# Reading a minibinder's interface with a cyclic nucleotide-binding domain

The target is a bacterial cyclic nucleotide-binding domain-containing protein: MIRERIFKKGEFIFKEGESSYEMYLILKGRVKITKNNVVLNELKSGDFVGEMGVLDRRPRSATAEAIEDTVVQVLDSETLRKKMEEDPLIGALILTLVKRLRETDRRLVGG

The starting binder has 71 residues: MSAEERRAAIERALDEIEREFRRFERRARREARRVAASGDPDAYYRFAVDFLQGLVRFLERGARRLRRLLQ

Backbone model:
Amino acid sequence: MIRERIFKKGEFIFKEGESSYEMYLILKGRVKITKNNVVLNELKSGDFVGEMGVLDRRPRSATAEAIEDTVVQVLDSETLRKKMEEDPLIGALILTLVKRLRETDRRLVGG
Amino acid sequence: MSAEERRAAIERALDEIEREFRRFERRARREARRVAASGDPDAYYRFAVDFLQGLVRFLERGARRLRRLLQ
Repeated sequence: MIRERIFKKGEFIFKEGESSYEMYLILKGRVKITKNNVVLNELKSGDFVGEMGVLDRRPRSATAEAIEDTVVQVLDSETLRKKMEEDPLIGALILTLVKRLRETDRRLVGG
Repeated sequence: MSAEERRAAIERALDEIEREFRRFERRARREARRVAASGDPDAYYRFAVDFLQGLVRFLERGARRLRRLLQ
């Protein structure tokens, strides 16, 4: 159901190109976000990791690596997945919102 | 309503839904930071549940609004 996960320093939470869709809240530790070998962001306690994967269900656009021992709270998206299956308009709305947000928010990293 | 008027109404609704989502996201980020700072595992769990439930309710409201315009 709802669970904590632990990543040791150097472990990957997810890698660019993976088909993974869970979202995480960092409880302790630090996470580096890298795309094409360029560091885009460094996240810490209180930050979300992987929020767009819950919404758009596309392969990860960046790599998330624990740069110290890191504890996260996993946000289970099963309820959202079920709603998308039950109501295609919810799915369409999600895709539309993600498209609009990506066009606007790429320059506002950390959003 | 003409087809052109319906399209415009849908685009206006999507603009409003996007603005509401940005507000929802900002509030969720503030709460996430407060919850992480609390050090309370029960607060982490409640936040995760509340965030996902809130997201579902938001999407359901948006979908209902769009559905009425499509009828």

The binder's two helices lie across the target's strands, around Leu25, Phe48 and Leu75, and its helices, from Leu80 to Leu101. Target Lys83, Asp87 and Arg100 offer charged partners. All structures and outcomes here are model predictions, so experiments could tell a different story. Each design is compared with the parent sequence, the best so far.

## The strands and neighboring loops

Binder Arg29 grazes target Phe48, Arg33 meets Gly46, Phe47 rests against Leu25 and Phe48, and Glu60 pairs with Lys83. Is binding preserved, improved or reduced by R29L, R33Y, F47W and E60P? Greatly reduced, the prediction says, with no reliable placement of the binder. Proline may disrupt the second helix, but any of the four could be responsible.

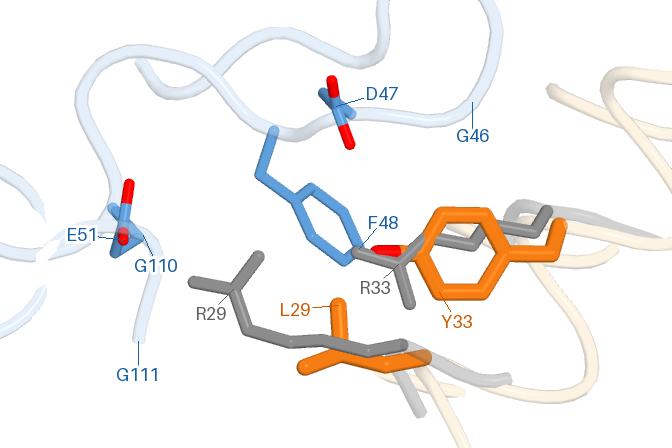
R29L and R33Y, laid onto the earlier pose near target Gly46 and Phe48, with old side chains gray, new ones orange and target residues blue. Here and below, any dashes link polar atoms that lie close in one sampled model; a bond that most other predictions lack is treated as absent in the text.

Binder Leu52 only brushes target Leu75 and Asp76. True or false: L52W strengthens binding. True, predicted binding improves. Tryptophan reaches target Met23, Val54, Leu75, Asp76, Ser77 and Leu80, and hydrogen-bonds to the Asp76 backbone. Its broad ring apparently fills space that leucine leaves empty. L52W enters the parent sequence.

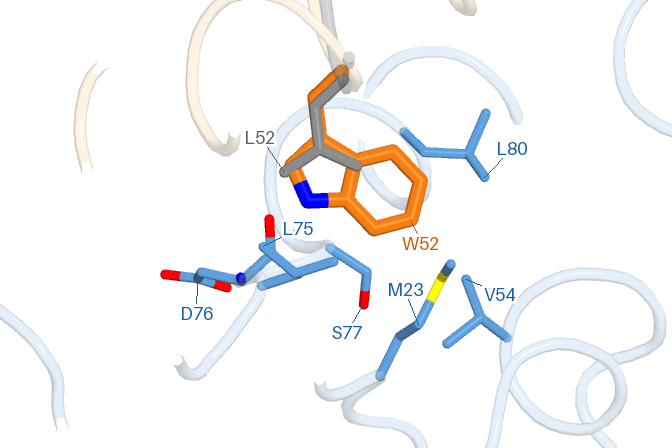
L52W among target Met23, Val54, Leu75, Asp76 and Leu80.

Binder Tyr45 now lies against target Met1. Would Y45R make it bind any differently? Yes, more strongly in the model, and the mutation is kept. Arginine merely skims target Ile2, so the contacts do not explain the gain.

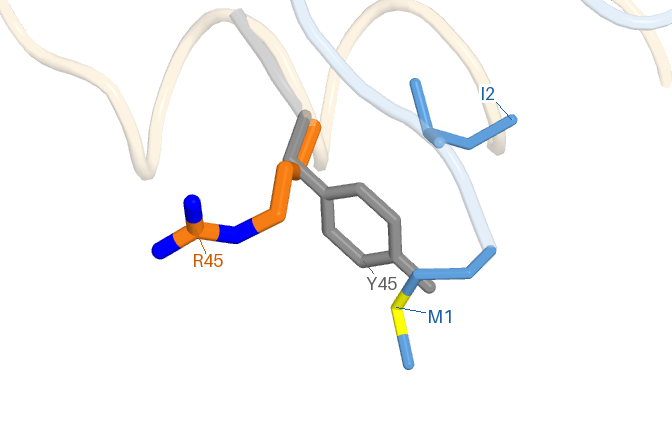
Y45R beside target Met1 and Ile2.

## Across the helices and strands

Binder Asp15 and Glu18 form salt bridges with target Arg100, Glu25 has no steady partner, and Arg67 pairs with Asp87 and leans on Leu89. Do D15N, E18L, E25Q and R67V preserve, improve or reduce binding? They are predicted to reduce it. Asn15 hydrogen-bonds to Arg100 and Leu18 meets Leu97 and Leu101, but these probably cannot repay the lost salt bridges.

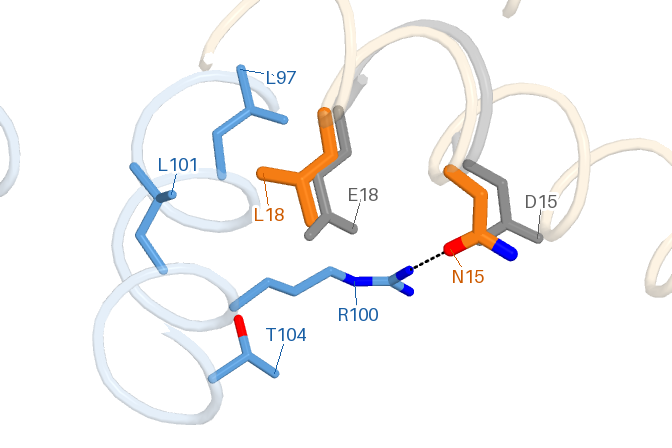
E18L and D15N near target Leu97, Arg100 and Leu101.

Binder Ala48 lightly touches target Leu75. True or false: A48M tightens binding. False; computed binding gets much weaker. Methionine reaches target Leu25, Gln73 and Leu75, while binder Phe21, Arg29 and Arg33 lose contacts. The added bulk may pry the first helix away.

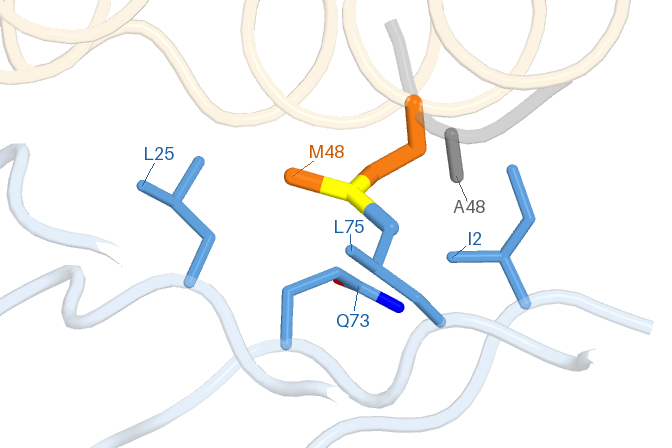
A48M near target Leu25, Gln73 and Leu75.

Binder Phe21 contacts target Leu97 and Leu101, Glu25 is unpartnered, Trp52 fills its pocket, and Leu59 meets Ile90, Leu93 and Ile94. Would F21L, E25K, W52F and L59Y change binding? Yes, it is expected to be far weaker. Leu21 keeps its partners, Lys25 finds Phe48, and Tyr59 trades Ile90 for Leu97. Phe52 retains only Leu75 and lacks tryptophan's hydrogen-bond donor, a plausible but unisolated cause.

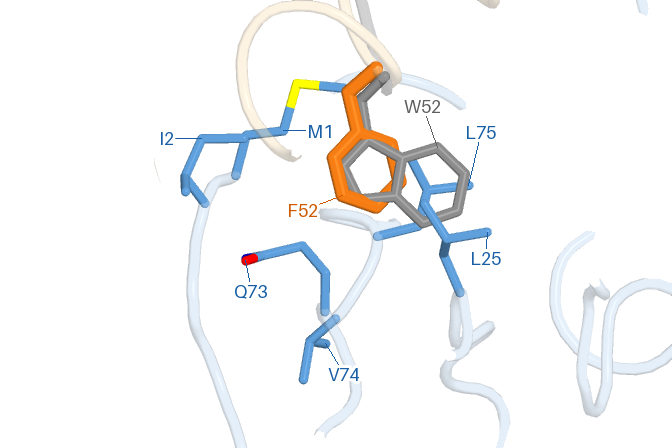
W52F near target Leu75, with the old binder laid onto the new pose.

Binder Ala32 sits against target Leu25 and Phe48, Tyr44 against Leu27 and Gln73, Leu55 against Leu80, and Arg67 beside Asp87. How does binding fare with A32V, Y44F, L55K and R67E? It falls sharply in the prediction, which finds no trustworthy arrangement. Lysine on a hydrophobic surface and glutamate beside an aspartate are both suspects.

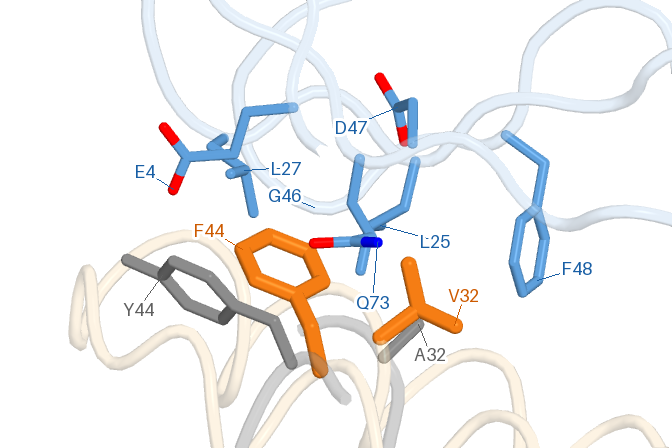
Y44F and A32V, laid onto the earlier pose near target Leu25, Leu27, Phe48 and Gln73.

Binder Phe21 still meets target Leu97 and Leu101, and Arg33 meets Gly46, while Glu25 and Val49 lack steady partners. True or false: F21L, E25F, R33K and V49E together strengthen binding. True, modelled binding improves, and all four are carried forward. Leu21 holds the same leucines, Phe25 gains target Leu55, Lys33 adds a salt bridge to Asp47, and Glu49 stays free. The new hydrophobic contact and charge pair may both help.

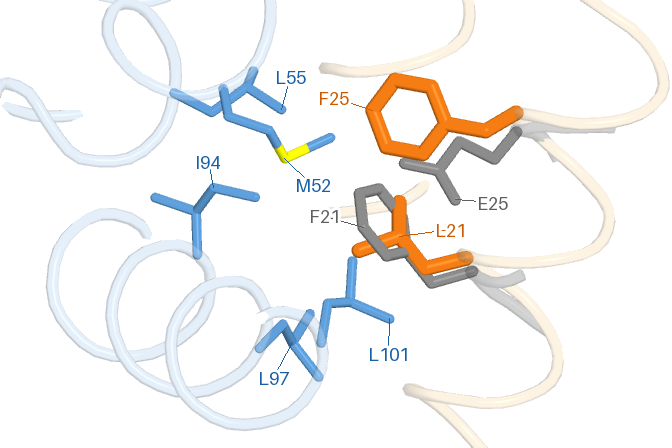
F21L and E25F near target Leu55, Leu97 and Leu101.

Binder Lys33 now pairs with target Asp47, Arg45 skims Ile2, Glu49 is free, and Trp52 occupies its pocket. Would K33R, R45E, E49S and W52L alter binding? Yes, the model expects it to weaken. Glu45 and Ser49 only graze Ile2, Arg33 misses Asp47, and Leu52 keeps just Leu75. The emptied pocket and lost salt bridge likely contribute.

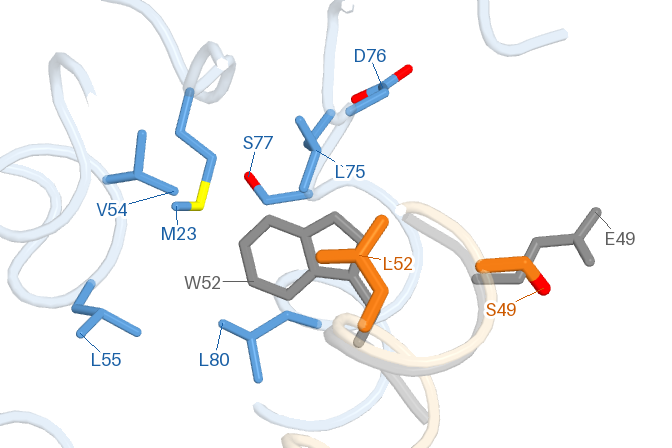
W52L and E49S, with target Met23, Val54, Leu75 and Leu80.

## Alanines facing the strands

Binder Ala36 lightly touches target Ile26, Leu27, Ser45 and Gly46. Does A36N preserve, improve or reduce binding? It reduces predicted binding greatly. Asparagine hydrogen-bonds to Ser45 and the Leu27 backbone, but binder Ala32 loses Phe48, Lys33 loses Asp47, and Tyr44 loses Gln73. Making room for the new bonds seems to displace the neighbors.

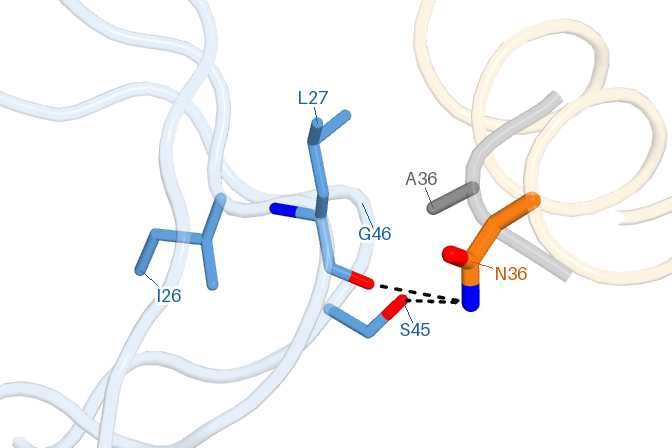
A36N beside target Ile26, Leu27, Ser45 and Gly46.

In this parent sequence, binder Ala48 brushes target Gln73 and Leu75. True or false: A48M helps binding here. False; the computed result is weaker again. Methionine meets target Ile2 and Leu75, while binder Ala32 loses Phe48. Both backgrounds suggest that a small residue lets the binder sit properly.

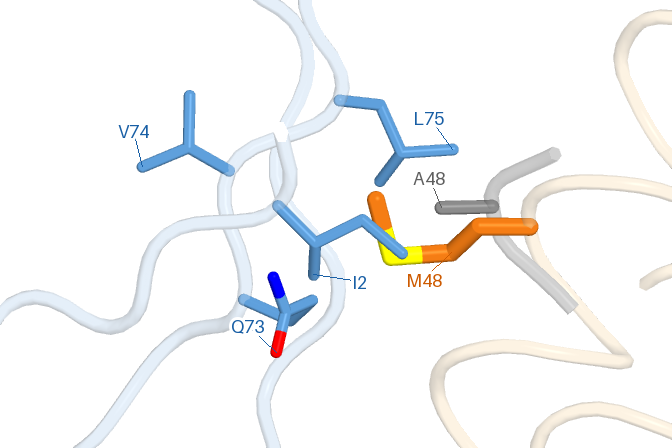
A48M near target Ile2, Gln73 and Leu75.

## Along the binder's second helix

Binder Val56 rests against target Leu80 and Lys83. Would V56I make a difference? No, essentially none is predicted, and valine stays. Isoleucine keeps both partners and adds Thr79, so a similar branched hydrophobic residue seems to serve equally well.

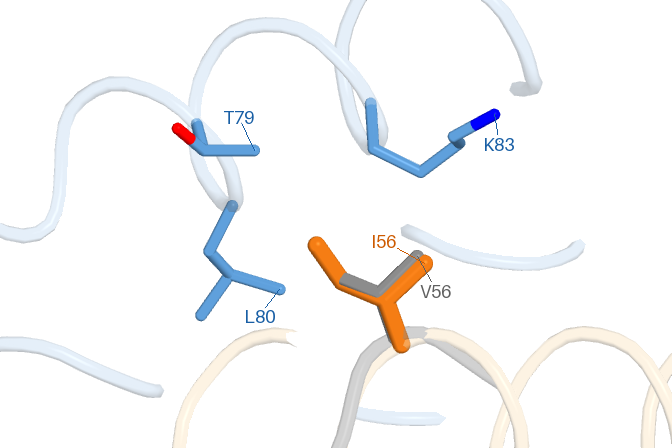
V56I with target Thr79, Leu80 and Lys83.

Binder Arg45 makes glancing contact with target Ile2. Is binding preserved, improved or reduced after R45L? Preserved, by the model's account, and arginine remains. Leucine only brushes target Gln73. The earlier gain may therefore owe more to removing tyrosine than to adding charge.

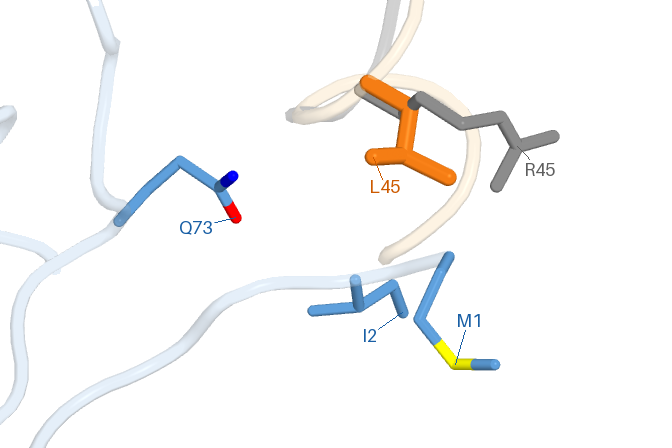
R45L near target Met1, Ile2 and Gln73.

Binder Leu70 has no lasting target contact. True or false: L70I strengthens binding. False; predicted binding is essentially unchanged, and leucine stays. Isoleucine finds no partner either, which probably explains the indifference.

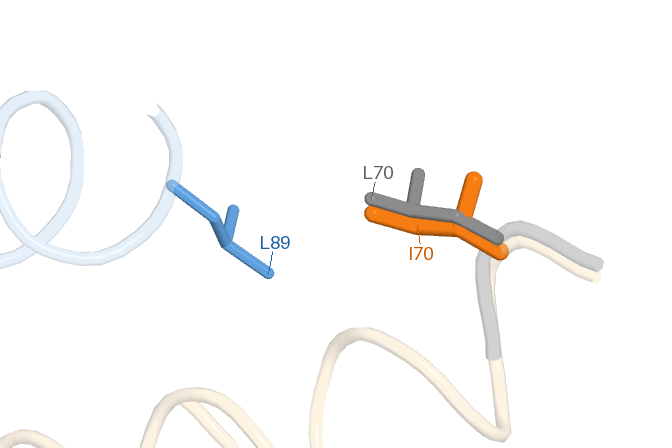
L70I near target Leu89.

Return to binder Val56, against target Leu80 and Lys83. Would V56E shift binding? Yes, it becomes much weaker in the model. Glutamate forms a salt bridge with Lys83 but abandons Leu80, and binder Phe51 loses Leu75. Hydrophobic contact apparently matters more here than a charge pair, especially as binder Glu60 already serves Lys83.

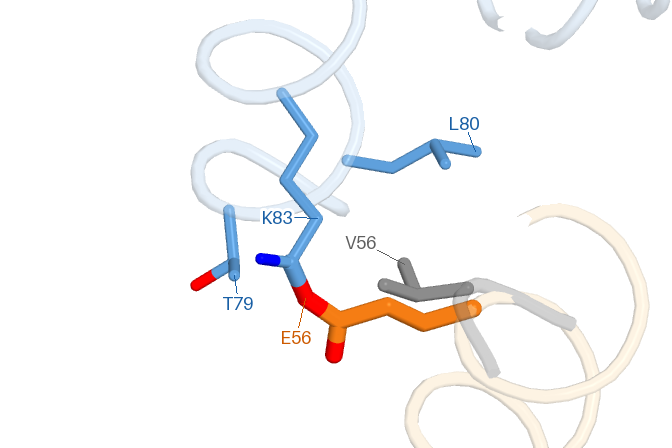
V56E with target Leu80 and Lys83.

## From the strands to the target's helices

Binder Ala32 meets target Leu25 and Phe48, Lys33 pairs with Asp47, Arg45 skims Ile2, and Trp52 fills its pocket. What becomes of binding with A32H, K33D, R45L and W52V? It is predicted to drop steeply. His32 shifts to Leu27 and Ser45, Asp33 loses contact, and Val52 keeps only Leu75. Since R45L alone is neutral, suspicion falls on the other three.

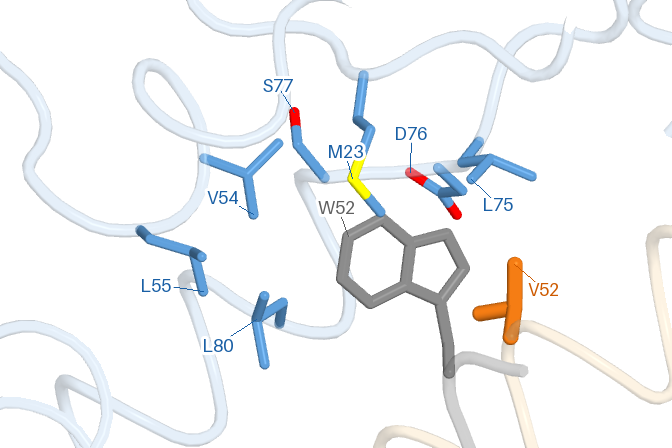
W52V with target Met23, Val54, Leu75 and Leu80.

Binder Glu18 lies along target Arg100 and forms a salt bridge with it. True or false: E18R improves binding. False; expected binding is far weaker. Arginine touches Arg100 and Leu101, but the salt bridge is gone, and like charges probably repel.

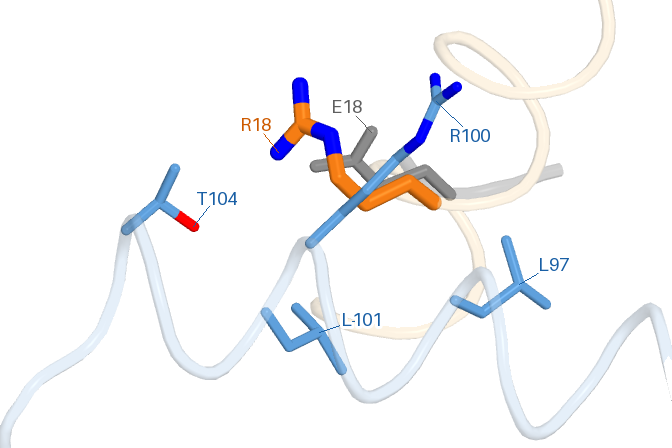
E18R beside target Arg100 and Leu101.

Binder Arg67 pairs with target Asp87 and leans on Leu89. Would R67P change how it binds? Yes, it is predicted to bind more weakly. Proline loses the salt bridge and scarcely reaches Leu89. It may also distort the helix, since it has no backbone amide hydrogen to donate.

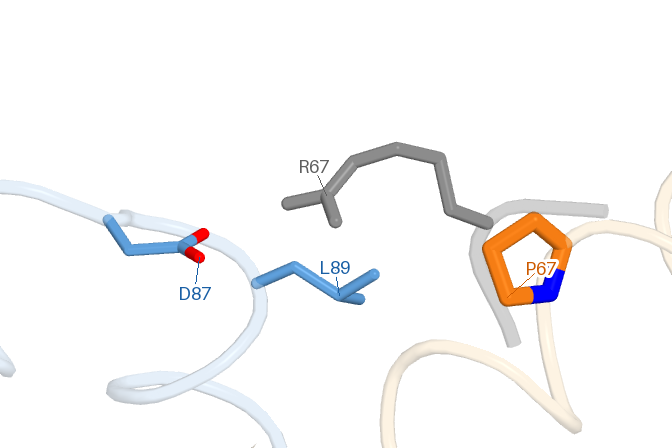
R67P near target Asp87 and Leu89.

Binder Val56 still contacts target Leu80 and Lys83. Is binding preserved, improved or reduced by V56Y? Reduced, in the prediction. Tyrosine trades Leu80 for Ile90, binder Glu60 loses its salt bridge to Lys83, and Phe51 loses Leu75. The ring seems too large for a spot that suits valine and isoleucine.

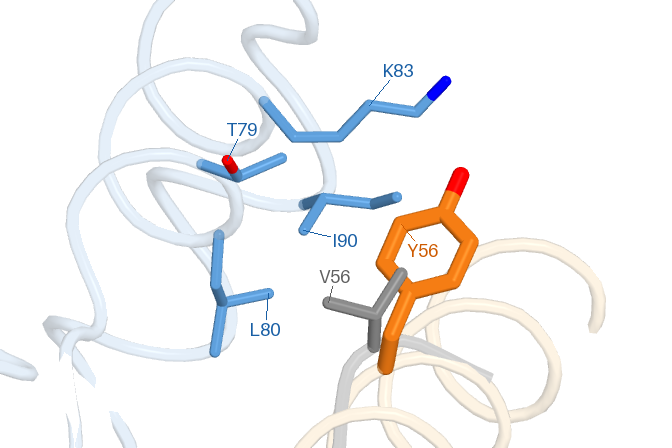
V56Y among target Leu80, Lys83 and Ile90.

## The whole interface

The best design carries F21L, E25F, R33K, Y45R, V49E and L52W. It has a confidently modelled interface and is predicted to bind far better than the starting binder.

Its sequence is: MSAEERRAAIERALDEIERELRRFFRRARREAKRVAASGDPDAYRRFAEDFWQGLVRFLERGARRLRRLLQ

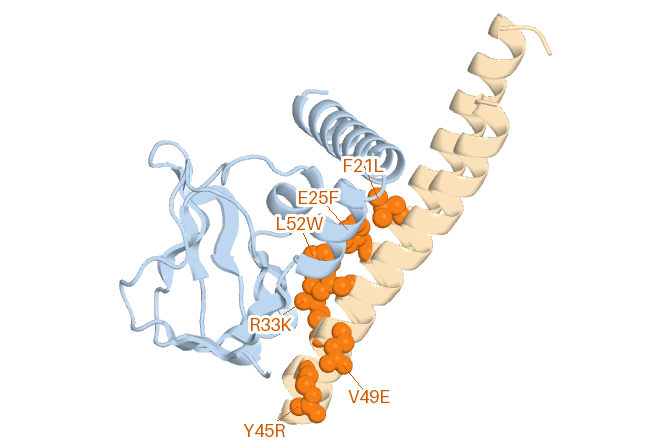
The final complex, with the target pale blue, the binder pale orange and side chains that differ from the start as orange spheres.

What does this target want? The predictions favor tryptophan at binder position 52, filling the pocket by target Met23, Val54, Leu75 and Leu80 and bonding to the Asp76 backbone. They favor valine or isoleucine at 56 and alanine at 36 and 48. Binder Leu21, Phe25, Ala32, Phe47, Phe51 and Leu59 complete the hydrophobic surface, though none is tested alone.

Around that surface, the predictions favor complementary charges: binder Glu18, supported by Glu11 and Asp15, for target Arg100, and Arg67 for Asp87. The best design also pairs binder Lys33 with Asp47 and Glu60 with Lys83. Positions 45 and 70 tolerate some variation, although arginine outperforms tyrosine at 45.

The models argue against added bulk at 36 or 48, glutamate or tyrosine at 56, positive charge at 18, and proline in the second helix. Every design that shrinks Trp52 also fares worse, though always alongside other mutations.